Biochemist: The target is the type III toxin-antitoxin system ToxN/AbiQ family toxin from Coprococcus eutactus, and the binder is a 67-residue minibinder.
Target sequence: MTKNRLHLYRIDMKYIRELHKVCDHVPSVSPQLGKDNRHFIGIIVMVNSRMYAIPITRHDGKPQKRKTLHNNAGYTKVITETGRFVSGINFIDMIPVTEKQLLPMDDYSIRKNDSRLEKNRKRDLKFISDYVNEEDHSREIANKAITLYNQYISNEPFKIRKYCLPFNELEIVCDKYNKVTT
Starting binder sequence: MDKELIERIEELARKAKDFEKQVEFAKRLGEKGLIKYAIVNKDGDVYFEPEKDLDEIEKELKKVFKR

Predicted starting complex, target first:
């Protein structure tokens, strides 16, 4: 029985900027450049009650660059049945969230007067939404996120630890942000 | 194996339409080691993969949603 368990969210740009101050690998946003329409898969609840959202590659309607990176513990490649690259799920870049940082999903319905780029963007985002909500894929995504998180918080070394965002430091930012923005 | 019971628990949590309680439910299950993970969303859905006995999960449902 398939249900829409995971949603694609946009996240409050002000919050992203606060995270970026702690780690320059967190995406920065600039309204002047129009590069801040990142979507995140969420919401995964970790065993210690922290909630996370997982970024996908940015979708502005332009063709995605072909990726040579293979699936691993920190990355899942989303491709069509014909092999076209649609998106990457970047688990190493997942960020702590609560409901306060989440903006509503975009309307993916394609309209007759949408530009070609907008139609392409909506098509890809809808495909990604359907892909992540296939039951086996949603379980895999959740399991990869929690496995990576648990490895990280254990402080034991593992192969991709150095590429992960500093989850513990970001959680402090999240808590501080929620206190101020009430 | 207990897919039907899991689906009933998920439906009861969803029918409450109380996102904060749904998040609280998922957090309690995680803290008590009853699940491998949970997924929540702003439509008010809760999904989980049980780690342990569903009877204990159902007890937590009743505490959070007062059923």
């Amino acid at each position: 029985m398939t249900k829409n368990r995971l949603h694609l969210y946009r996240i409050d740009m002000k919050y992203i900027r606060e995270l970026h101050k702690v780690c320059d690998h967190v995406p920065s946003v600039s309204p002047q450049l129009g590069k801040d329409n990142r979507h995140f898969i969420g919401i995964i609840v970790m065993v210690n009650s922290r909630m996370y959202a997982i970024p996908i590659t940015r979708h502005d309607g332009k063709p995605q660059k072909r990726k040579t990176l293979h699936n691993n513990a920190g990355y899942t490649k989303v491709i069509t049945e014909t092999g076209r690259f649609v998106s990457g799920i970047n688990f190493i870049d997942m960020i702590p969230v609560t409901e306060k940082q989440l903006l509503p999903m975009d309307d993916y319905s394609i309209r007759k007067n949408d530009s070609r780029l907008e139609k392409n963007r909506k098509r890809d985002l809808k495909f990604i939404s359907d892909y992540v909500n296939e039951e086996d894929h949603s379980r895999e995504i959740a399991n990869k996120a929690i496995t990576l998180y648990n490895q990280y918080i254990s402080n034991e070394p593992f192969k991709i630890r150095k590429y992960c965002l500093p989850f513990n430091e970001l959680e402090i930012v999240c808590d501080k942000y929620n206190k101020v923005t009430t | 194996m207990d897919k039907e019971l899991i689906e009933r628990i998920e439906e009861l949590a969803r029918k409450a339409k109380d996102f904060e309680k749904q998040v609280e439910f998922a957090k309690r299950l995680g803290e008590k080691g009853l699940i491998k993970y949970a997924i929540v969303n702003k439509d008010g859905d809760v999904y989980f993969e049980p780690e342990k006995d569903l009877d204990e999960i159902e007890k937590e449902l009743k505490k959070v949603f007062k059923r």
Nothing here is measured: the structures are computed, and each effect comes from comparing a structure prediction model's interface scores between designs. The first trial makes three substitutions in the binder's strands: K to Y at position 36, N to H at position 41 and D to Q at position 45. What is their effect?

Structural biologist: The predicted effect is strongly negative, so the starting design stays the best so far. Before the change, the binder's N41 side chain hydrogen-bonds to the backbone of the target's N4 and R5 and rests against H7. K36 lies loosely near V47 and I146, and D45 near N4. The variant has no reliable predicted placement, so its contacts can't be read. H may be a poor stand-in for N41's hydrogen bonds, but the three changes aren't separated.

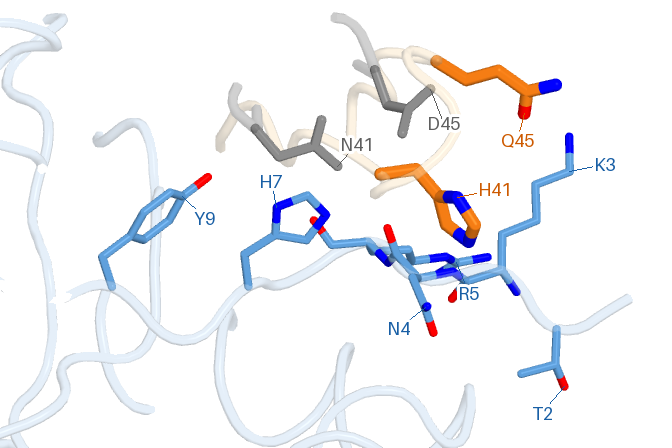
N to H at position 41 and D to Q at position 45, near the target's K3, N4, R5 and H7; old side chains are gray, new ones orange and target residues blue. Dashes in these pictures mark polar contacts in a single prediction; some don't hold up in repeat predictions, and the text doesn't count them.

Biochemist: The next trial puts D for E at position 7 in helix 1 and K for V at position 40 in strand 1. Does that help?

Structural biologist: No, together they are predicted to diminish binding strongly, and neither is kept. V40 pairs with the target's I43 through backbone hydrogen bonds, and its side chain sits against I43 and V45. E7 has no lasting contact to lose. The model can't place the variant dependably, but a charged K facing two greasy residues is a likely problem.

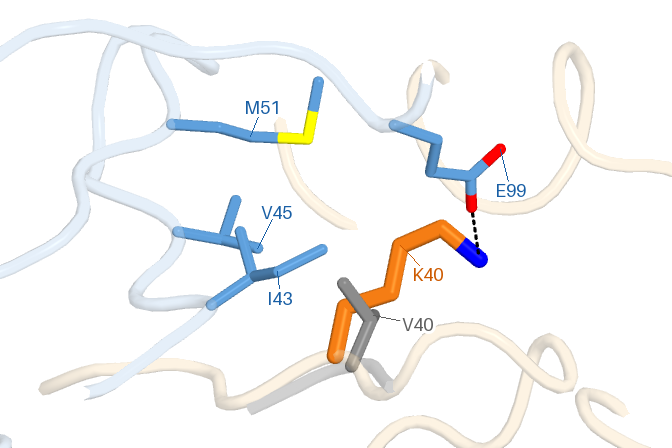
V to K at position 40, near the target's I43, V45, M51 and E99.

Biochemist: Now two neighbors in a loop: K to L at position 42 and D to A at position 43.

Structural biologist: The pair is predicted to boost binding, and both substitutions are carried forward. L42 keeps the backbone hydrogen bond to the target's Y9 and the contacts with Y9 and L102, and also reaches E99. A43 mostly gives up D43's contact with H7. The greasy L probably suits Y9 and L102 better than K does, though the trial doesn't isolate it.

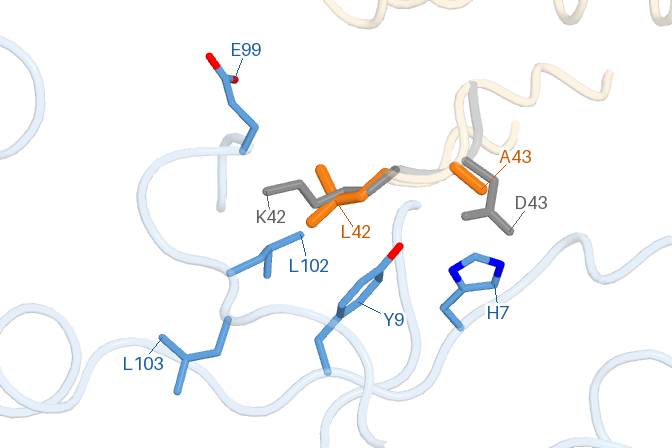
K to L at position 42 and D to A at position 43, near the target's H7, Y9, E99 and L102.

Biochemist: What about A to P at position 16, in the loop between the helices?

Structural biologist: Its predicted effect is positive, so P16 joins the best design so far. Neither A16 nor P16 has a lasting contact with the target. Elsewhere, the binder's E7 gains a salt bridge with the target's K3. That pairing of opposite charges may contribute, but the contacts offer no direct explanation.

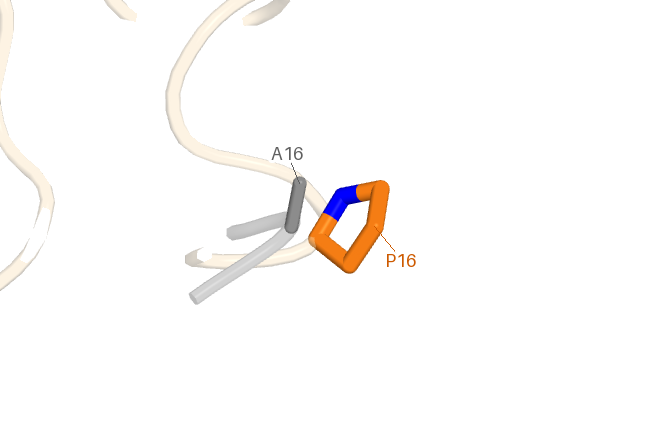
A to P at position 16, with no target residue close enough to be drawn.

Biochemist: A single change in strand 1 follows: Y to H at position 37.

Structural biologist: This one is predicted to diminish binding strongly, and Y37 stays. Y37 lies against the target's A142 and N143; H37 keeps A142 but trades N143 for I146. The binder's N41 also loses a hydrogen bond to H7, while I39 picks up S138. H is smaller and more polar than Y, which may suit this patch less well, yet the modest contact changes don't account for so large an effect.

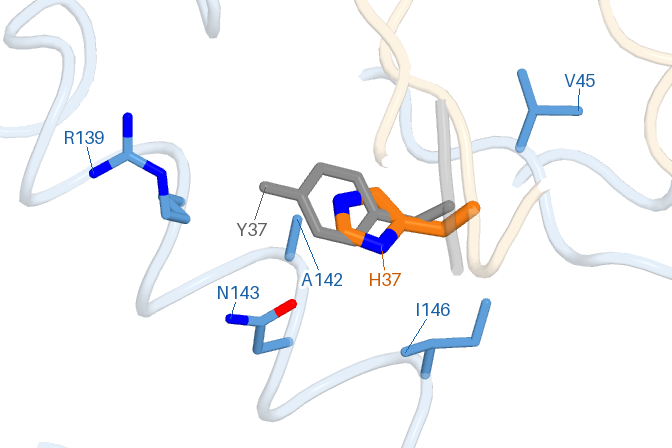
Y to H at position 37, near the target's A142, N143 and I146.

Biochemist: Then three at once: I to K at position 6 in helix 1, F to H at position 19 in helix 2, and I to M at position 35 in a loop.

Structural biologist: The set has a positive predicted effect, and all three are carried forward. H19 gives up F19's contact with the target's I43 but keeps E99, and a polar ring may sit more comfortably beside that acid. M35 lies loosely near V45, M46 and V47. There are costs too: K6 comes near the like-charged R5 of the target, E7 loses its salt bridge with K3, and E31 loses a hydrogen bond to S49. The contacts don't show which change helps.

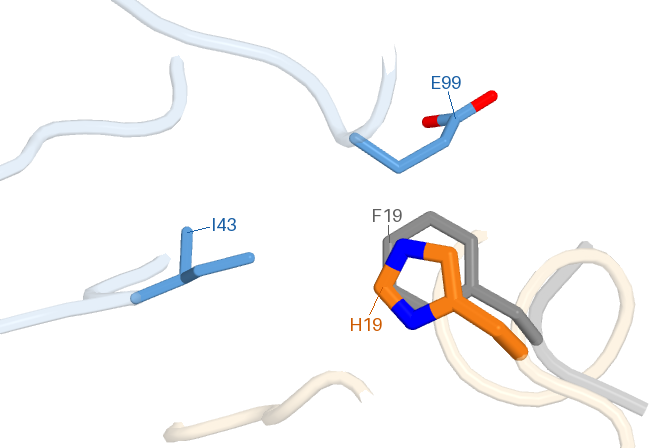
F to H at position 19, near the target's I43 and E99.

Biochemist: Helix 1 takes three more: L to R at position 5, L to E at position 12 and R to D at position 14.

Structural biologist: Together they are predicted to boost binding, and the best design so far now includes them. D14 forms salt bridges with the target's K3 and R5, where R14 had no lasting contact. D45 of the binder also gains a salt bridge with K3, and V46 gains a backbone hydrogen bond to R5. The binder's new R5 and E12 don't touch the target steadily. Acid facing two basic residues is a plausible reason for the gain, though the trial doesn't single out D14.

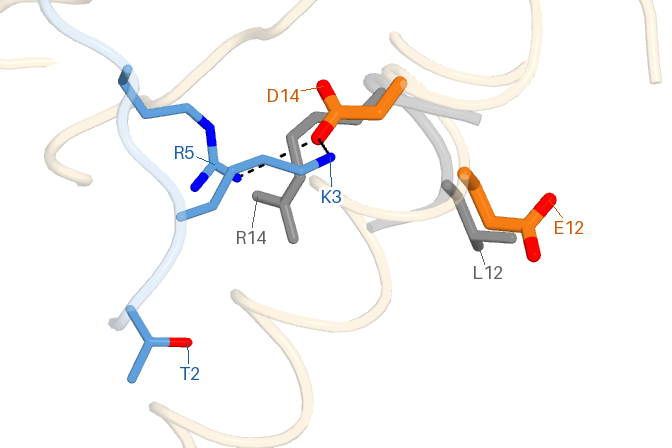
R to D at position 14 and L to E at position 12, near the target's K3 and R5.

Biochemist: How do A to W at position 26 in helix 2 and D to F at position 45 in strand 2 fare?

Structural biologist: Badly: the predicted effect is strongly negative, and both are dropped. A26 rests on the target's V45, while D45 touches K3 and R5 and holds a salt bridge with K3. F can't supply that negative charge, and W is far bulkier than A. Either could be to blame, and the variant's pose is too uncertain to say.

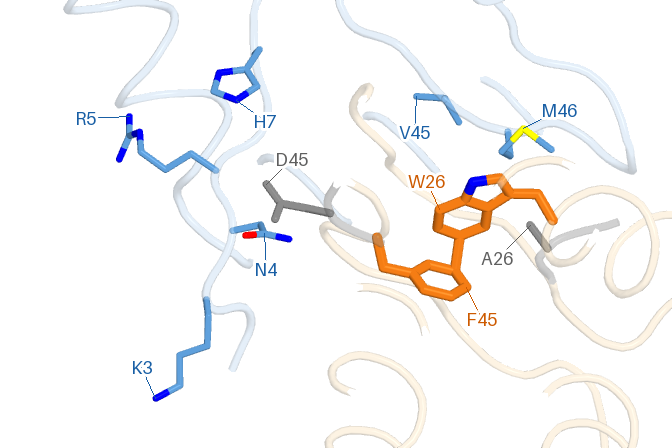
D to F at position 45 and A to W at position 26, near the target's K3, R5 and V45.

Biochemist: Next, Y to L at position 47 in strand 2, on its own.

Structural biologist: Binding is predicted to drop sharply, so Y47 stays. Y47 lies against the target's M1 and R5. With L47 the whole binder shifts in the model, and the new side chain has no lasting contact. N41's hydrogen bond to H7 goes as well. The likely reason is that L lacks the large aromatic ring.

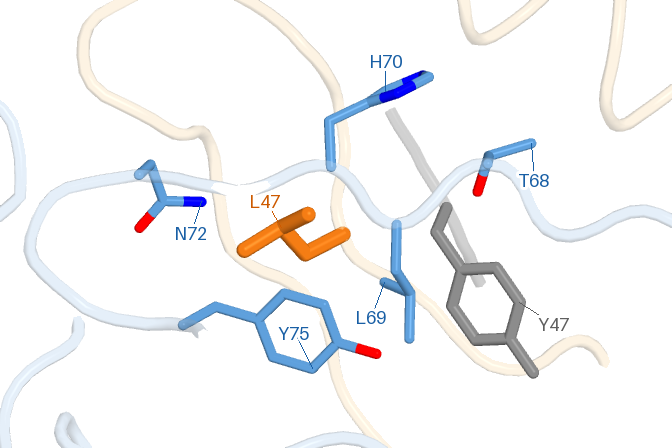
Y to L at position 47 in the shifted pose, near the target's T68, L69, H70, N72 and Y75.

Biochemist: Helix 2 again: V to M at position 23 with A to W at position 26.

Structural biologist: The predicted effect is strongly negative, and neither is adopted. V23 touches the target's M51, and A26 touches V45. Both replacements are larger, so crowding is a reasonable guess, but no trustworthy pose exists to confirm it.

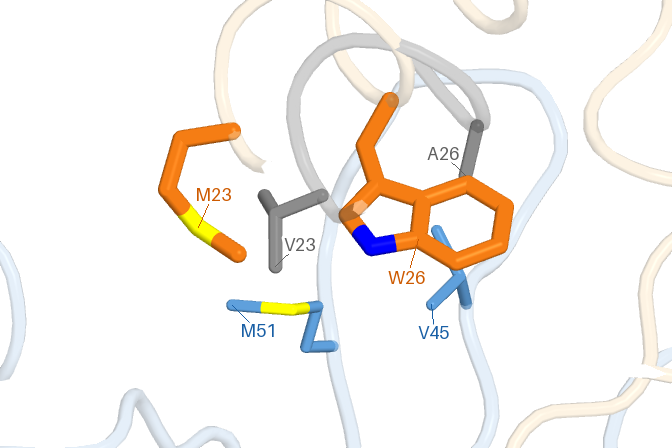
V to M at position 23 and A to W at position 26, near the target's V45 and M51.

Biochemist: And K to Y at position 6 with I to F at position 39?

Structural biologist: That pair is predicted to diminish binding by a large margin, leaving the best design so far unchanged. I39 nestles against the target's R5, L6 and I44, whereas K6 has no lasting contact by this stage. F's bulkier ring may not fit where I does, but the variant's placement is unreliable and the two changes are untested apart.

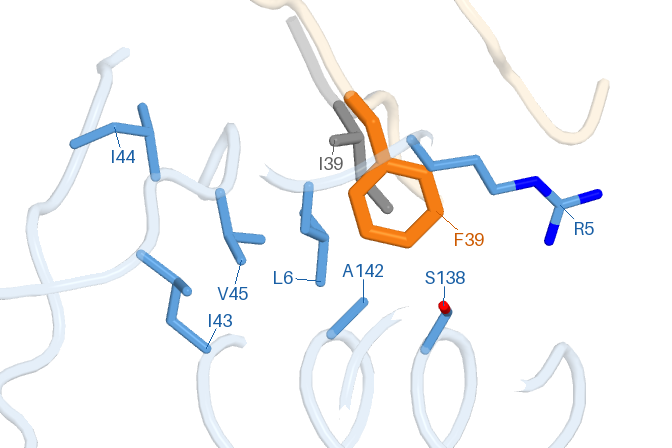
I to F at position 39, near the target's R5, L6 and I44.

Biochemist: The next trial combines D to Q at position 14, A to F at position 38 and L to M at position 42.

Structural biologist: Its predicted effect is strongly negative, and none is kept. Q14 loses the salt bridges with the target's K3 and R5, as expected for an uncharged side chain. F38 keeps the backbone hydrogen bonds with V45, and M42 keeps every contact L42 had. Nearby, I39 loses I44, V40 loses V45, and D45 loses its salt bridge with K3. The share owed to each substitution is unknown.

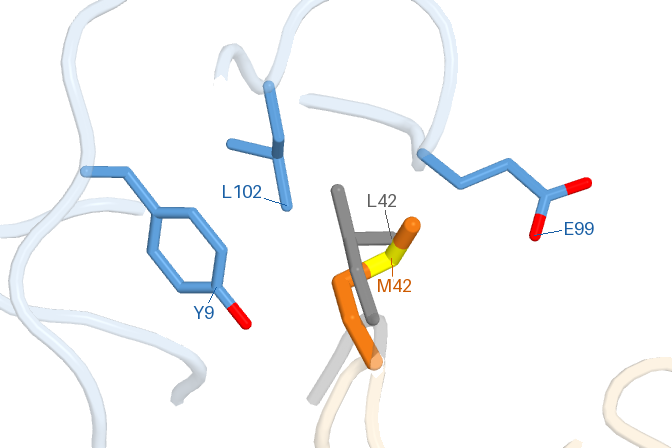
L to M at position 42, near the target's Y9, E99 and L102.

Biochemist: What do E to D at position 10, A to G at position 38 and Y to R at position 47 do together?

Structural biologist: Close to nothing: the predicted effect is neutral, and the best design so far stands. D10 loses E10's salt bridge with the target's R5, and D14's salt bridges go too. G38 keeps only the backbone hydrogen bonds with V45. R47 hydrogen-bonds to the backbone of K3 and touches N4, but sits near the like-charged R5. Gains and losses may simply offset each other.

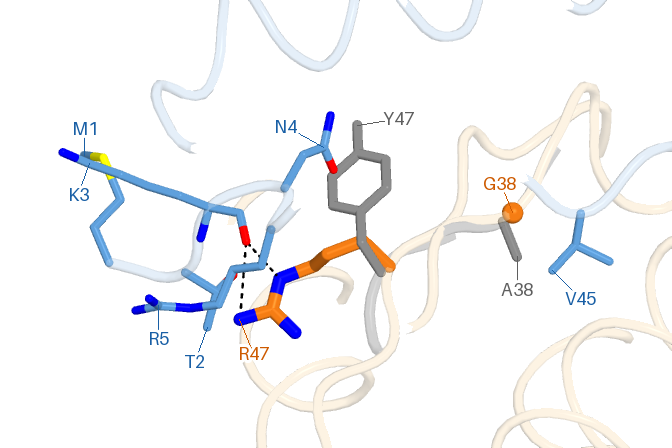
Y to R at position 47 and A to G at position 38, near the target's K3, N4, R5 and V45.

Biochemist: Another helix 2 pair: V to D at position 23 and A to L at position 26.

Structural biologist: Binding is predicted to fall steeply, and V23 and A26 remain. D23 would set a charge beside the target's greasy M51, a probable mismatch, while L26 adds bulk near V45. Without a dependable pose, the blame can't be divided.

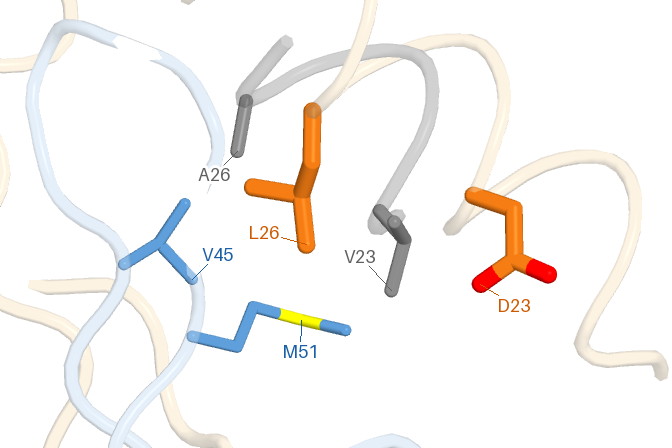
V to D at position 23 and A to L at position 26, near the target's V45 and M51.

Biochemist: And E to Y at position 10, Y to W at position 37 and Y to L at position 47?

Structural biologist: The predicted effect is negative, though less severe than in many trials, and none is carried forward. W37 actually gains contacts, touching the target's R139, A142, N143 and I146 and hydrogen-bonding to N143. Against that, Y10 loses the salt bridge with R5, and L47 keeps R5 but loses M1. The lost charge pairing may matter, but the three aren't separated.

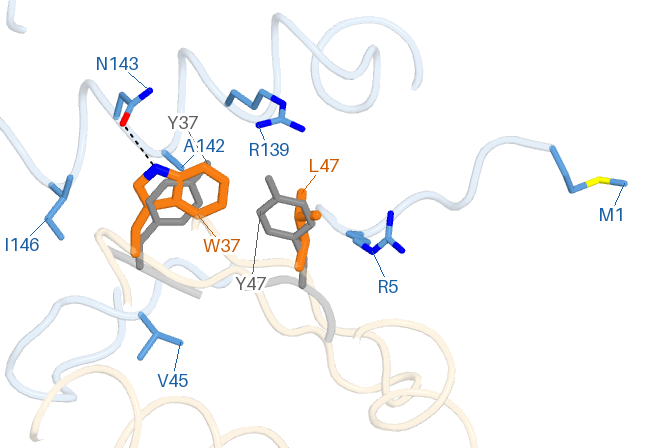
Y to W at position 37 and Y to L at position 47, near the target's M1, R5, R139, A142, N143 and I146.

Biochemist: So which design is the best overall?

Structural biologist: The one from the trial that introduced R5, E12 and D14. It also carries K6, P16, H19, M35, L42 and A43, and is predicted to bind far better than the start.
Final binder sequence: MDKERKERIEEEADKPKDHEKQVEFAKRLGEKGLMKYAIVNLAGDVYFEPEKDLDEIEKELKKVFKR

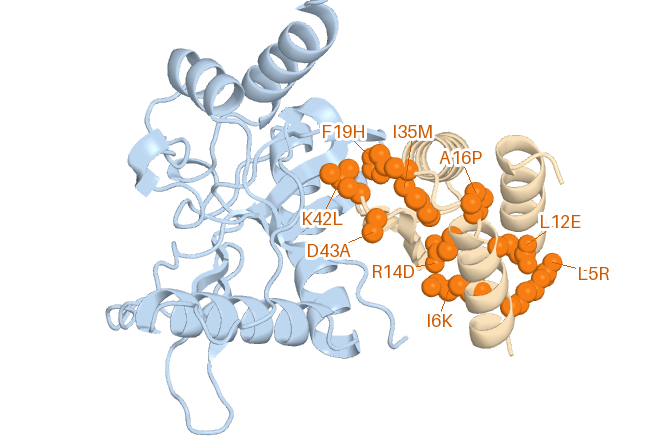
The whole final complex, with the target pale blue, the binder pale orange and the side chains that differ from the start as orange spheres.

Biochemist: What, then, does this target want from a binder?

Structural biologist: The predictions favor a strand whose backbone pairs with the target's I43 and V45 through positions 40 and 38. Position 40 suits a greasy V, and position 39 an I against R5, L6 and I44. Position 38 seems to tolerate A or G; F appears only in a losing group. N41 serves H7 and the backbone of R5.

At the edges, Y is favored at 37, beside A142 and I146, and at 47, beside M1 and R5. H at 37 and L at 47 each do badly alone, while R at 47 is neutral in a group. L42 suits Y9 and L102.

Near the target's basic K3 and R5, acids at 14, 45 and 10 look useful, though the neutral trial shows that some of these salt bridges can be lost without a predicted penalty. On helix 2, keep V at 23 and a small A at 26, and H at 19 is acceptable beside E99.

What to avoid is bulk at 26, charge at 23 or 40, and loss of the acid at 45. Those warnings rest on grouped substitutions, so each remains a lead to test singly.